Substitutions in a nanobody designed against a circadian clock protein

Target, a circadian clock protein (possibly a single domain of it): MTAAAMEQDGYNLRLYVAGQTPKSVAALANLKKLCETHLPGRYTIEVIDLMKDPALAQRDQIVAIPTLIRQLPEPLKRIIGDLSNAEKVLVGLDIAPS

Starting nanobody, numbered sequentially along the chain: QVQLQESGGGLVQPGGSLRLSCAASGLINNLNGMSWYRQAPGKERELVATTFSNIRFVQYADSVKGRFTISRDNAKNTVSLQMNSLKPEDTAVYYCNLFKLRDGKSQDYWGQGTQVTVSS

Predicted starting complex, target first:
Amino acid sequence: MTAAAMEQDGYNLRLYVAGQTPKSVAALANLKKLCETHLPGRYTIEVIDLMKDPALAQRDQIVAIPTLIRQLPEPLKRIIGDLSNAEKVLVGLDIAPS
Amino acid sequence: QVQLQESGGGLVQPGGSLRLSCAASGLINNLNGMSWYRQAPGKERELVATTFSNIRFVQYADSVKGRFTISRDNAKNTVSLQMNSLKPEDTAVYYCNLFKLRDGKSQDYWGQGTQVTVSS
Repeated sequence: MTAAAMEQDGYNLRLYVAGQTPKSVAALANLKKLCETHLPGRYTIEVIDLMKDPALAQRDQIVAIPTLIRQLPEPLKRIIGDLSNAEKVLVGLDIAPS
Repeated sequence: QVQLQESGGGLVQPGGSLRLSCAASGLINNLNGMSWYRQAPGKERELVATTFSNIRFVQYADSVKGRFTISRDNAKNTVSLQMNSLKPEDTAVYYCNLFKLRDGKSQDYWGQGTQVTVSS
């Protein structure tokens, strides 16, 4: 097995939602806007729909939706809410405001 | 493969109107975010408006609310931006963006941009 390449500037982001609702779409839109503004070309977004895979809520300790998890860079960061406050999200993801 | 083509830019006087259009080929019935971004010289690219396929949702930048309207035609895979009451500060290159989810993972596609110039 080869060692995984380390990515020092990349952000691997996972957004947990429950169905394709206006609230879920708003959170995704807010995240996309923030990433394009502050992390252009330096992020990935994966969306986990807990209506399609409910067991992941327990496994990943998701107690509210929407929840954003930054998996990379380590350590893991977690933000609950609709991500409408960009400054709060940037602080929570450990990203300097621009 | 997805290709985006913008049209409708041009030169207009303050208070005037323009309608931008973006035709996308290769769209499918997945959830897709379709957006307009703009970038003025020396400034960062900023979101103007977003809508999504298959769900009623619109989002606007505060600076354009009440003046711009995003709409989509799912049968033609087209998103449009009606821009009314244009101001000099609306001058920018406007880019169409498609944000797709495939197996939960995001993919972004960008058009080449269309110039909008608002000057007297």

None of these binders has been made or assayed, so every structure and binding effect here is a prediction.

1. R56P/L101I/G104Y is a better predicted binder than the start and becomes the incumbent. In CDR3, Y104 keeps the glycine's backbone hydrogen bond to target V47, adds a ring against target I48 and D53, and hydrogen-bonds to D53. I101 covers target V47 as leucine did. In CDR2, P56 rests on target P22, which arginine only grazed. The tyrosine adds the most visible contact, but the substitutions arrive together and share the credit.

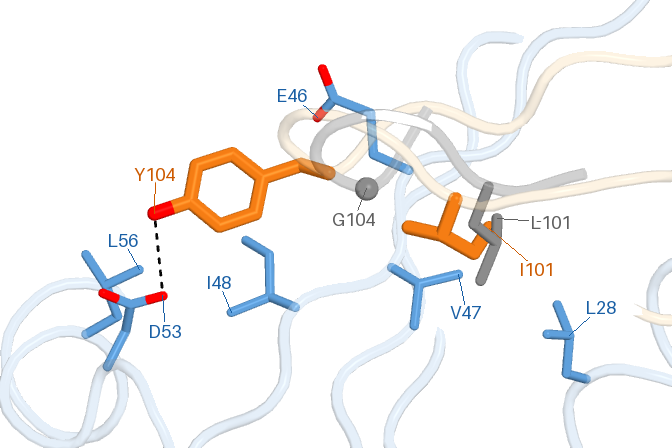
G104Y and L101I near target V47, I48 and D53, with old side chains gray, new ones orange and target residues blue. Only one of the repeated predictions is pictured each time, with dashes for its possible hydrogen bonds; the text counts only contacts that most of the models share.

2. F52A/I55V/Y104S/S106G sends computed binding sharply down, and the variant cannot be placed reliably on the target. In the incumbent, CDR2 residues F52 and I55 cover the helix around target V25, while Y104 and S106 hold the strand from target I45 to I48. Every side chain shrinks, so lost surface is a plausible cause, though no single substitution can be blamed.

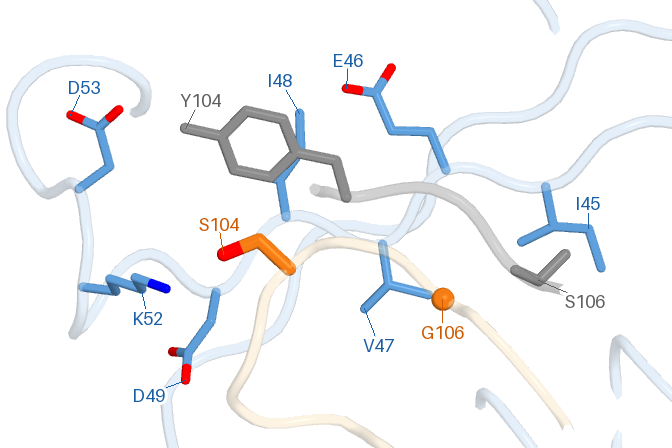
Y104S and S106G alongside target I45, V47, I48 and D53.

3. With G33L, predicted affinity increases, and this variant takes over as incumbent. The CDR1 glycine had no lasting contact, whereas leucine reaches target L28 and A29. Binder F52 gives up those same residues, and binder N54 gains a hydrogen bond to target Q20. The leucine probably fills a gap against a nonpolar face of the helix, letting CDR2 settle differently.

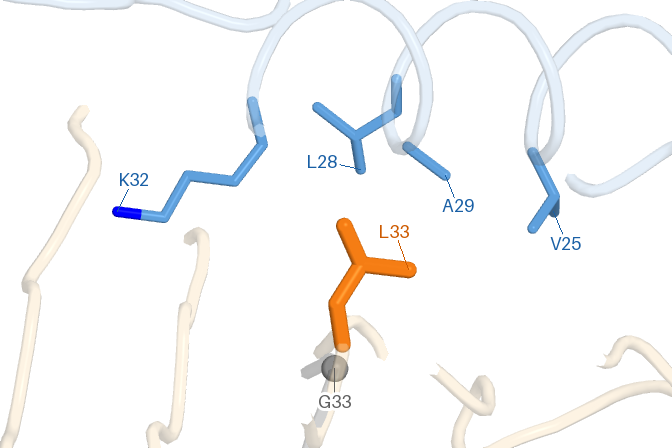
G33L with target V25, L28, A29 and K32.

4. Q59W/F99Y/Y104N/S106I is predicted to be strongly deleterious, and no dependable complex emerges. Tryptophan replaces the CDR2 glutamine that hydrogen-bonds to target N30, and a hydroxyl is added to the CDR3 ring lying against target K32 and I45. Position 104 loses its ring, and 106 becomes branched right beside the target strand. Any of these could be responsible, so the incumbent stays without a clear lesson.

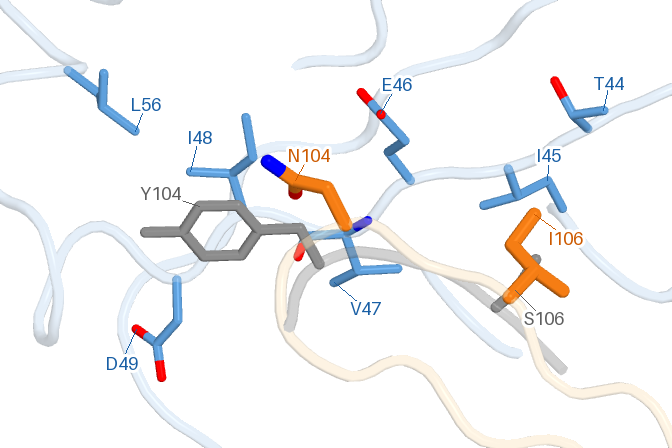
Y104N and S106I laid onto the earlier design's pose, near target I45, V47 and I48.

5. N54S is predicted to be neutral and is not kept. Serine preserves this CDR2 position's hydrogen bond to target Q20 but loses asparagine's close fit against it, which suggests that the extra contact is worth little.

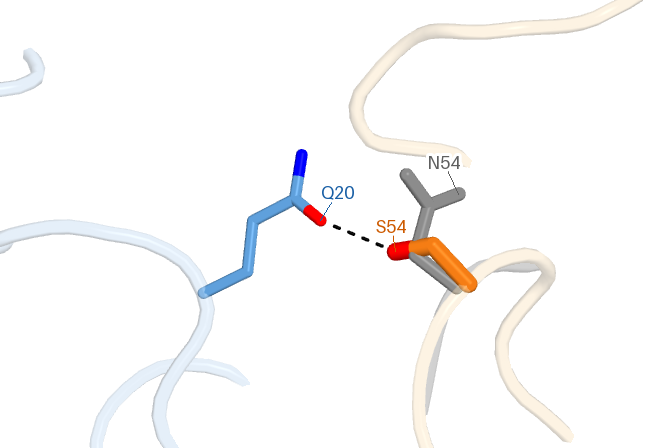
N54S beside target Q20.

6. N97Q leaves computed binding about level, and the incumbent stands. Either amide at this CDR3 position only brushes target K32, so the extra length seems to buy nothing. Framework W110 loses contact with target E36 at no evident cost.

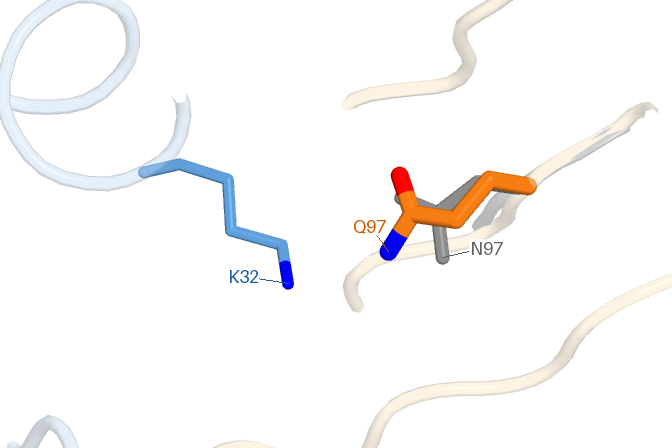
N97Q beside target K32.

7. S106R is a poorer predicted binder and is dropped. Serine hydrogen-bonds to the backbone of target I45, including through its own backbone, whereas arginine makes no consistent contact. Binder Q107 picks up a bond to I45, but the backbone bond from binder Y104 to target V47 disappears. The long side chain seems to disturb the way CDR3 pairs with the edge of the target's strand.

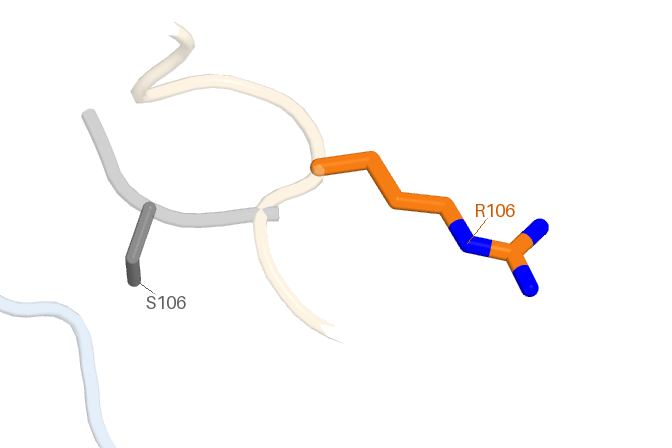
S106R with the old binder laid onto the new pose, where no target residue is near enough to draw.

8. For L31Q/F52L/N54S/F57I, predicted affinity decreases steeply, and the incumbent remains. Q31 in CDR1 and L52 in CDR2 now only skim target Q20, and L52 hardly reaches target V25. I57 contacts target P22 and V25 but loses A26 and A29, while binder I55 comes away from P22 and V25. N54S was neutral alone, so thinner hydrophobic cover from the other substitutions is the likelier explanation.

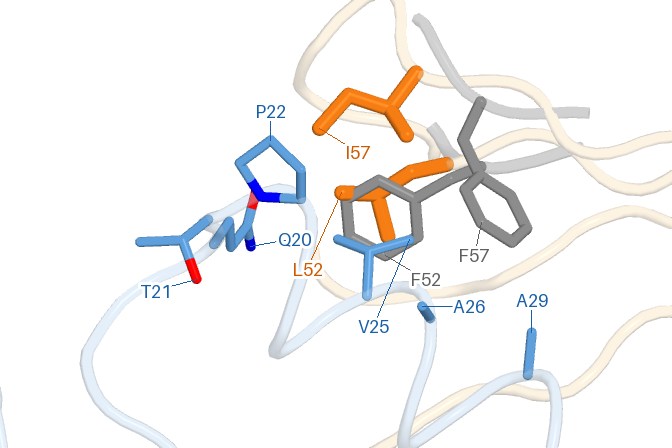
F57I and F52L near target Q20, P22, V25, A26 and A29.

9. F52L/I55L/N97W is a much poorer predicted binder, with no trustworthy pose, and is discarded. It removes the ring over target Q20 and V25, reshapes the isoleucine against target T21, P22 and V25, and puts a bulky indole at position 97 near target K32. F52L recurs from variant 8, which casts suspicion on it without isolating it.

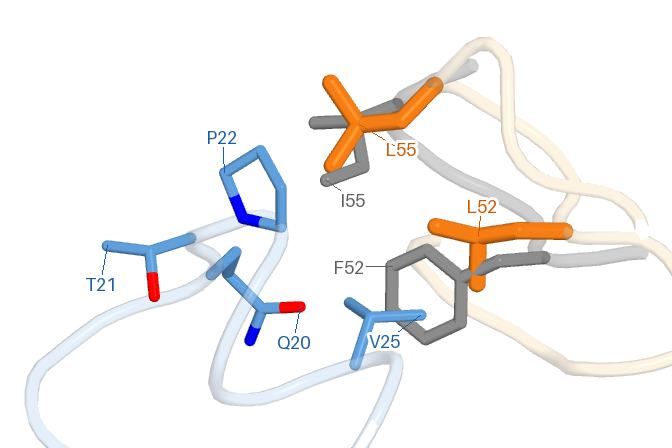
I55L and F52L near target Q20, T21, P22 and V25.

10. Computed binding goes far down with I55Y/N97P/S106E, which also lacks a credible docked structure and is set aside. Tyrosine may be too large for the spot beside target P22, proline may distort the base of CDR3, and glutamate brings length and charge to the pairing with target I45. These possibilities cannot be separated.

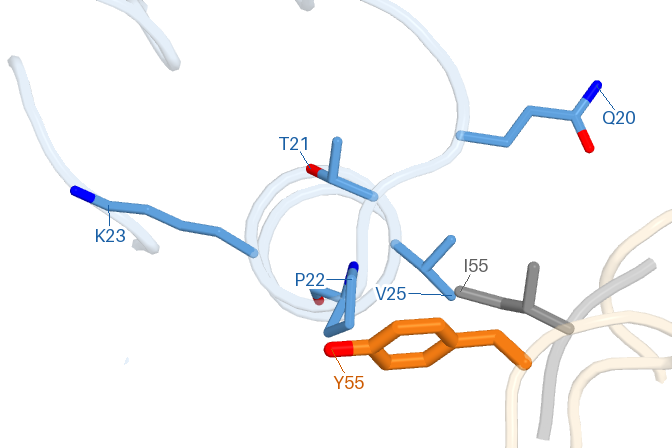
I55Y laid onto the earlier design's pose, near target T21, P22 and V25.

11. F52R/F99W/I101T is predicted to be highly deleterious and leaves the incumbent in place. Its binding mode is uncertain, so only the old contacts can guide us. A charge replaces the ring against target V25, a larger ring must fit by target K32 and I45, and a more polar residue faces target V47. Each could spoil a largely nonpolar contact.

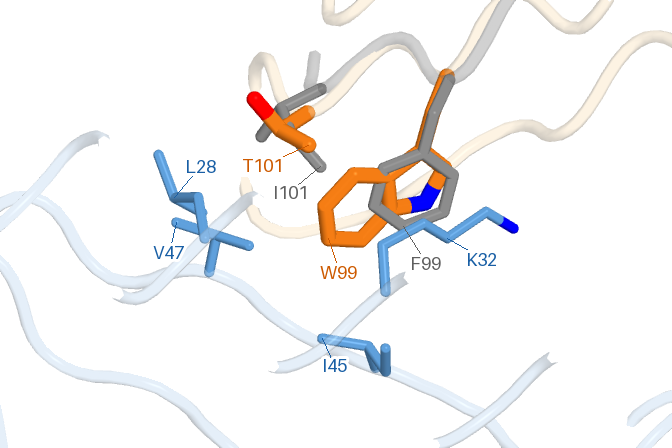
F99W and I101T near target L28, K32, I45 and V47.

12. N29S/L31Y/N54S/S106G is predicted to be beneficial and is the new incumbent. In CDR1, Y31 keeps leucine's contact with target Q20 and extends to target V47, while position 29 stays off the interface. S54 still bonds to target Q20. G106 retains the backbone pairing with target I45, so the serine hydroxyl appears dispensable. The ring's longer reach is a reasonable explanation for the gain, but L31Y is not tested alone.

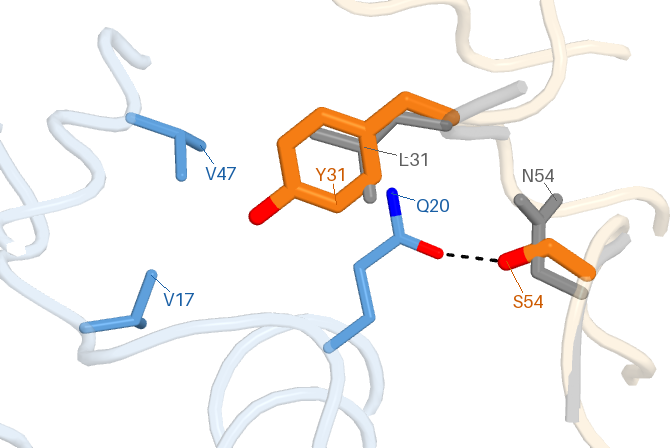
L31Y and N54S near target V17, Q20 and V47.

13. D108N makes no real difference to predicted affinity and is not adopted. The CDR3 aspartate forms a salt bridge with target K32 and a hydrogen bond to target Y43, but sits near the like charge of target E36. Asparagine hydrogen-bonds to K32 and Y43, and binder Y37 and N97 gain bonds to K32. These bonds and the relieved repulsion may offset the lost salt bridge.

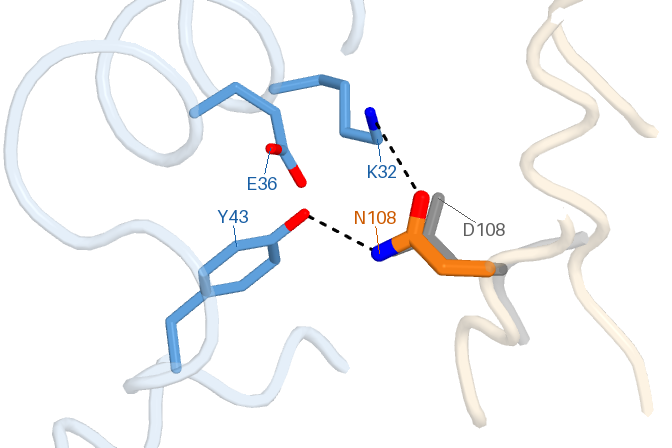
D108N among target K32, E36 and Y43.

14. S54D/F57D/Y104F is a far poorer predicted binder and is rejected. D54 still bonds to target Q20, and F104 keeps its ring contacts while losing the hydrogen bond to target D53. The biggest change is at binder position 57, where aspartate abandons target V25, A26 and A29 and merely grazes P22. Uncovering that nonpolar patch is the probable cost, although the missing hydroxyl may contribute.

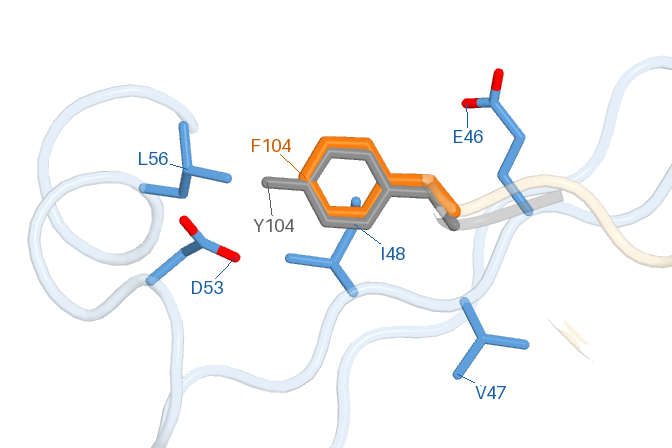
Y104F near target V47, I48 and D53.

15. Predicted affinity decreases greatly with F52W/F99L/G106L, so the incumbent holds. W52 adds a hydrogen bond to target Q20 and reaches target L28. L106 also reaches L28 and keeps its backbone bond to target I45, while L99 loses I45. Meanwhile binder L33 loses target L28 and K32, and binder Y31 loses target V47. The larger side chains may be displacing neighbors that fitted better.

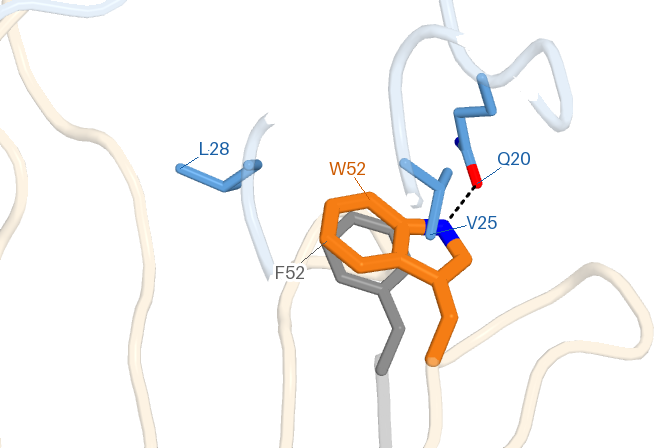
F52W with target Q20, V25 and L28.

16. F99E alone is predicted to be severely deleterious, gives no convincing complex and is not kept. Phenylalanine lies against target K32 and I45. A nearby lysine might seem to invite an acid, but the site also includes the hydrocarbon of I45, and burying a carboxylate there is probably costly.

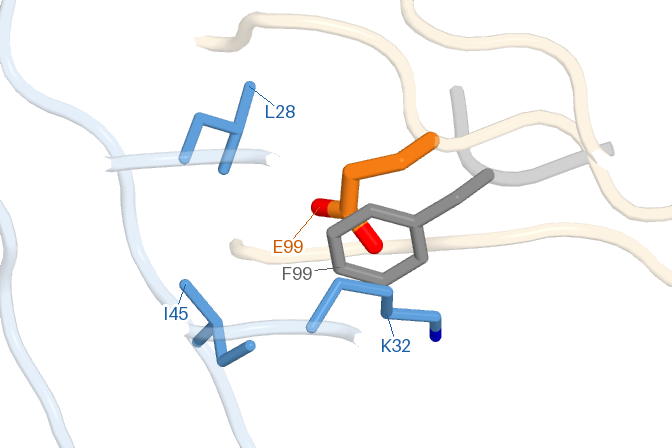
F99E near target L28, K32 and I45.

17. F99L leaves computed binding essentially unchanged, and the incumbent keeps its phenylalanine. Leucine makes only light contact with target L28, K32 and I45. Together with F99E, this suggests that nonpolar character matters more here than a ring. It also points toward F52W, G106L or the combination as the trouble in variant 15.

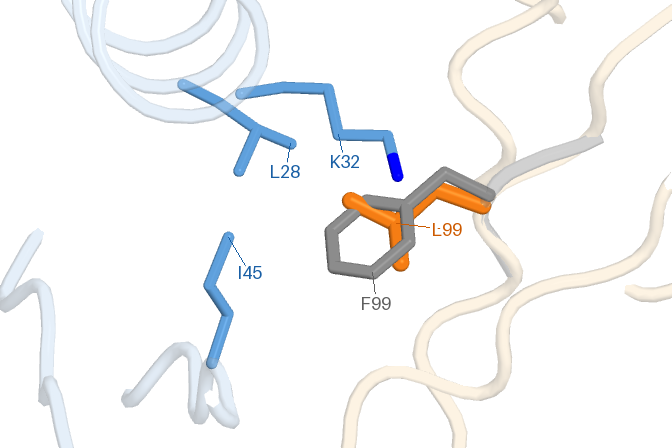
F99L near target L28, K32 and I45.

18. Y31F is predicted to be neutral and is not carried forward. Phenylalanine contacts target Q20 and V47 just as tyrosine does, so the hydroxyl appears to add little.

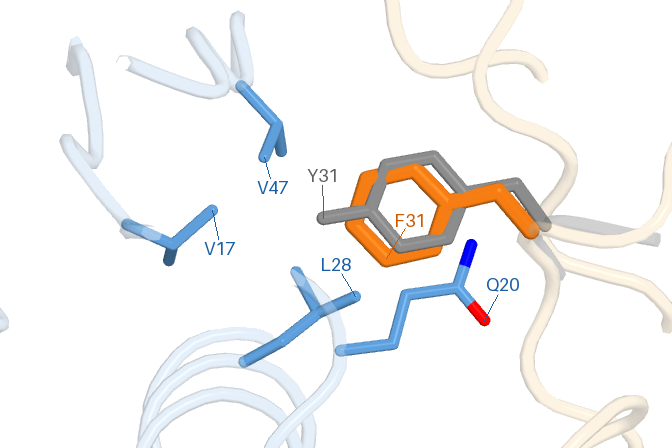
Y31F near target V17, Q20, L28 and V47.

The best design is variant 12, a far better predicted binder than the start. It carries N29S/L31Y/G33L/N54S/R56P/L101I/G104Y/S106G.

Final sequence: QVQLQESGGGLVQPGGSLRLSCAASGLISNYNLMSWYRQAPGKERELVATTFSSIPFVQYADSVKGRFTISRDNAKNTVSLQMNSLKPEDTAVYYCNLFKIRDYKGQDYWGQGTQVTVSS

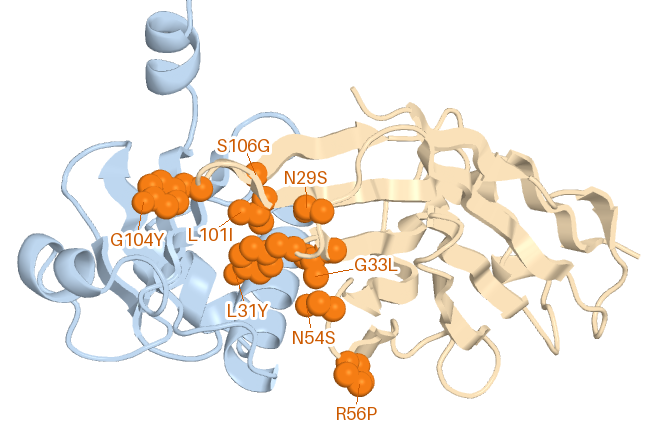
The whole final complex, with the target pale blue, the binder pale orange and side chains that differ from the start as orange spheres.

The predictions favor a binder that covers the target's helix with nonpolar side chains and pairs CDR3 with the adjacent strand. On the helix, that means leucine at binder position 33 against target L28, A29 and K32, with F52, I55 and F57 around target V25. Every variant altering those CDR2 residues is predicted to bind far more weakly, though each has other substitutions too. Position 99 appears to need a hydrophobic residue, either phenylalanine or leucine, and position 31 suits an aromatic ring spanning target Q20 and V47.

Along the strand, the models favor backbone bonds from binder 104 and 106 to target V47 and I45, with tyrosine at 104, glycine or serine at 106, and an aliphatic residue at 101. Polar positions look more forgiving: serine or asparagine serves at 54, and aspartate or asparagine at 108. The final design also retains binder Q59 against target N30, and framework Y37, L47 and W110 against target K33 and E36, but their contributions are not isolated. The predictions argue most directly against glutamate at 99 and arginine at 106, and more tentatively against other large residues at 106, charge at 52 or 57, and resizing F52.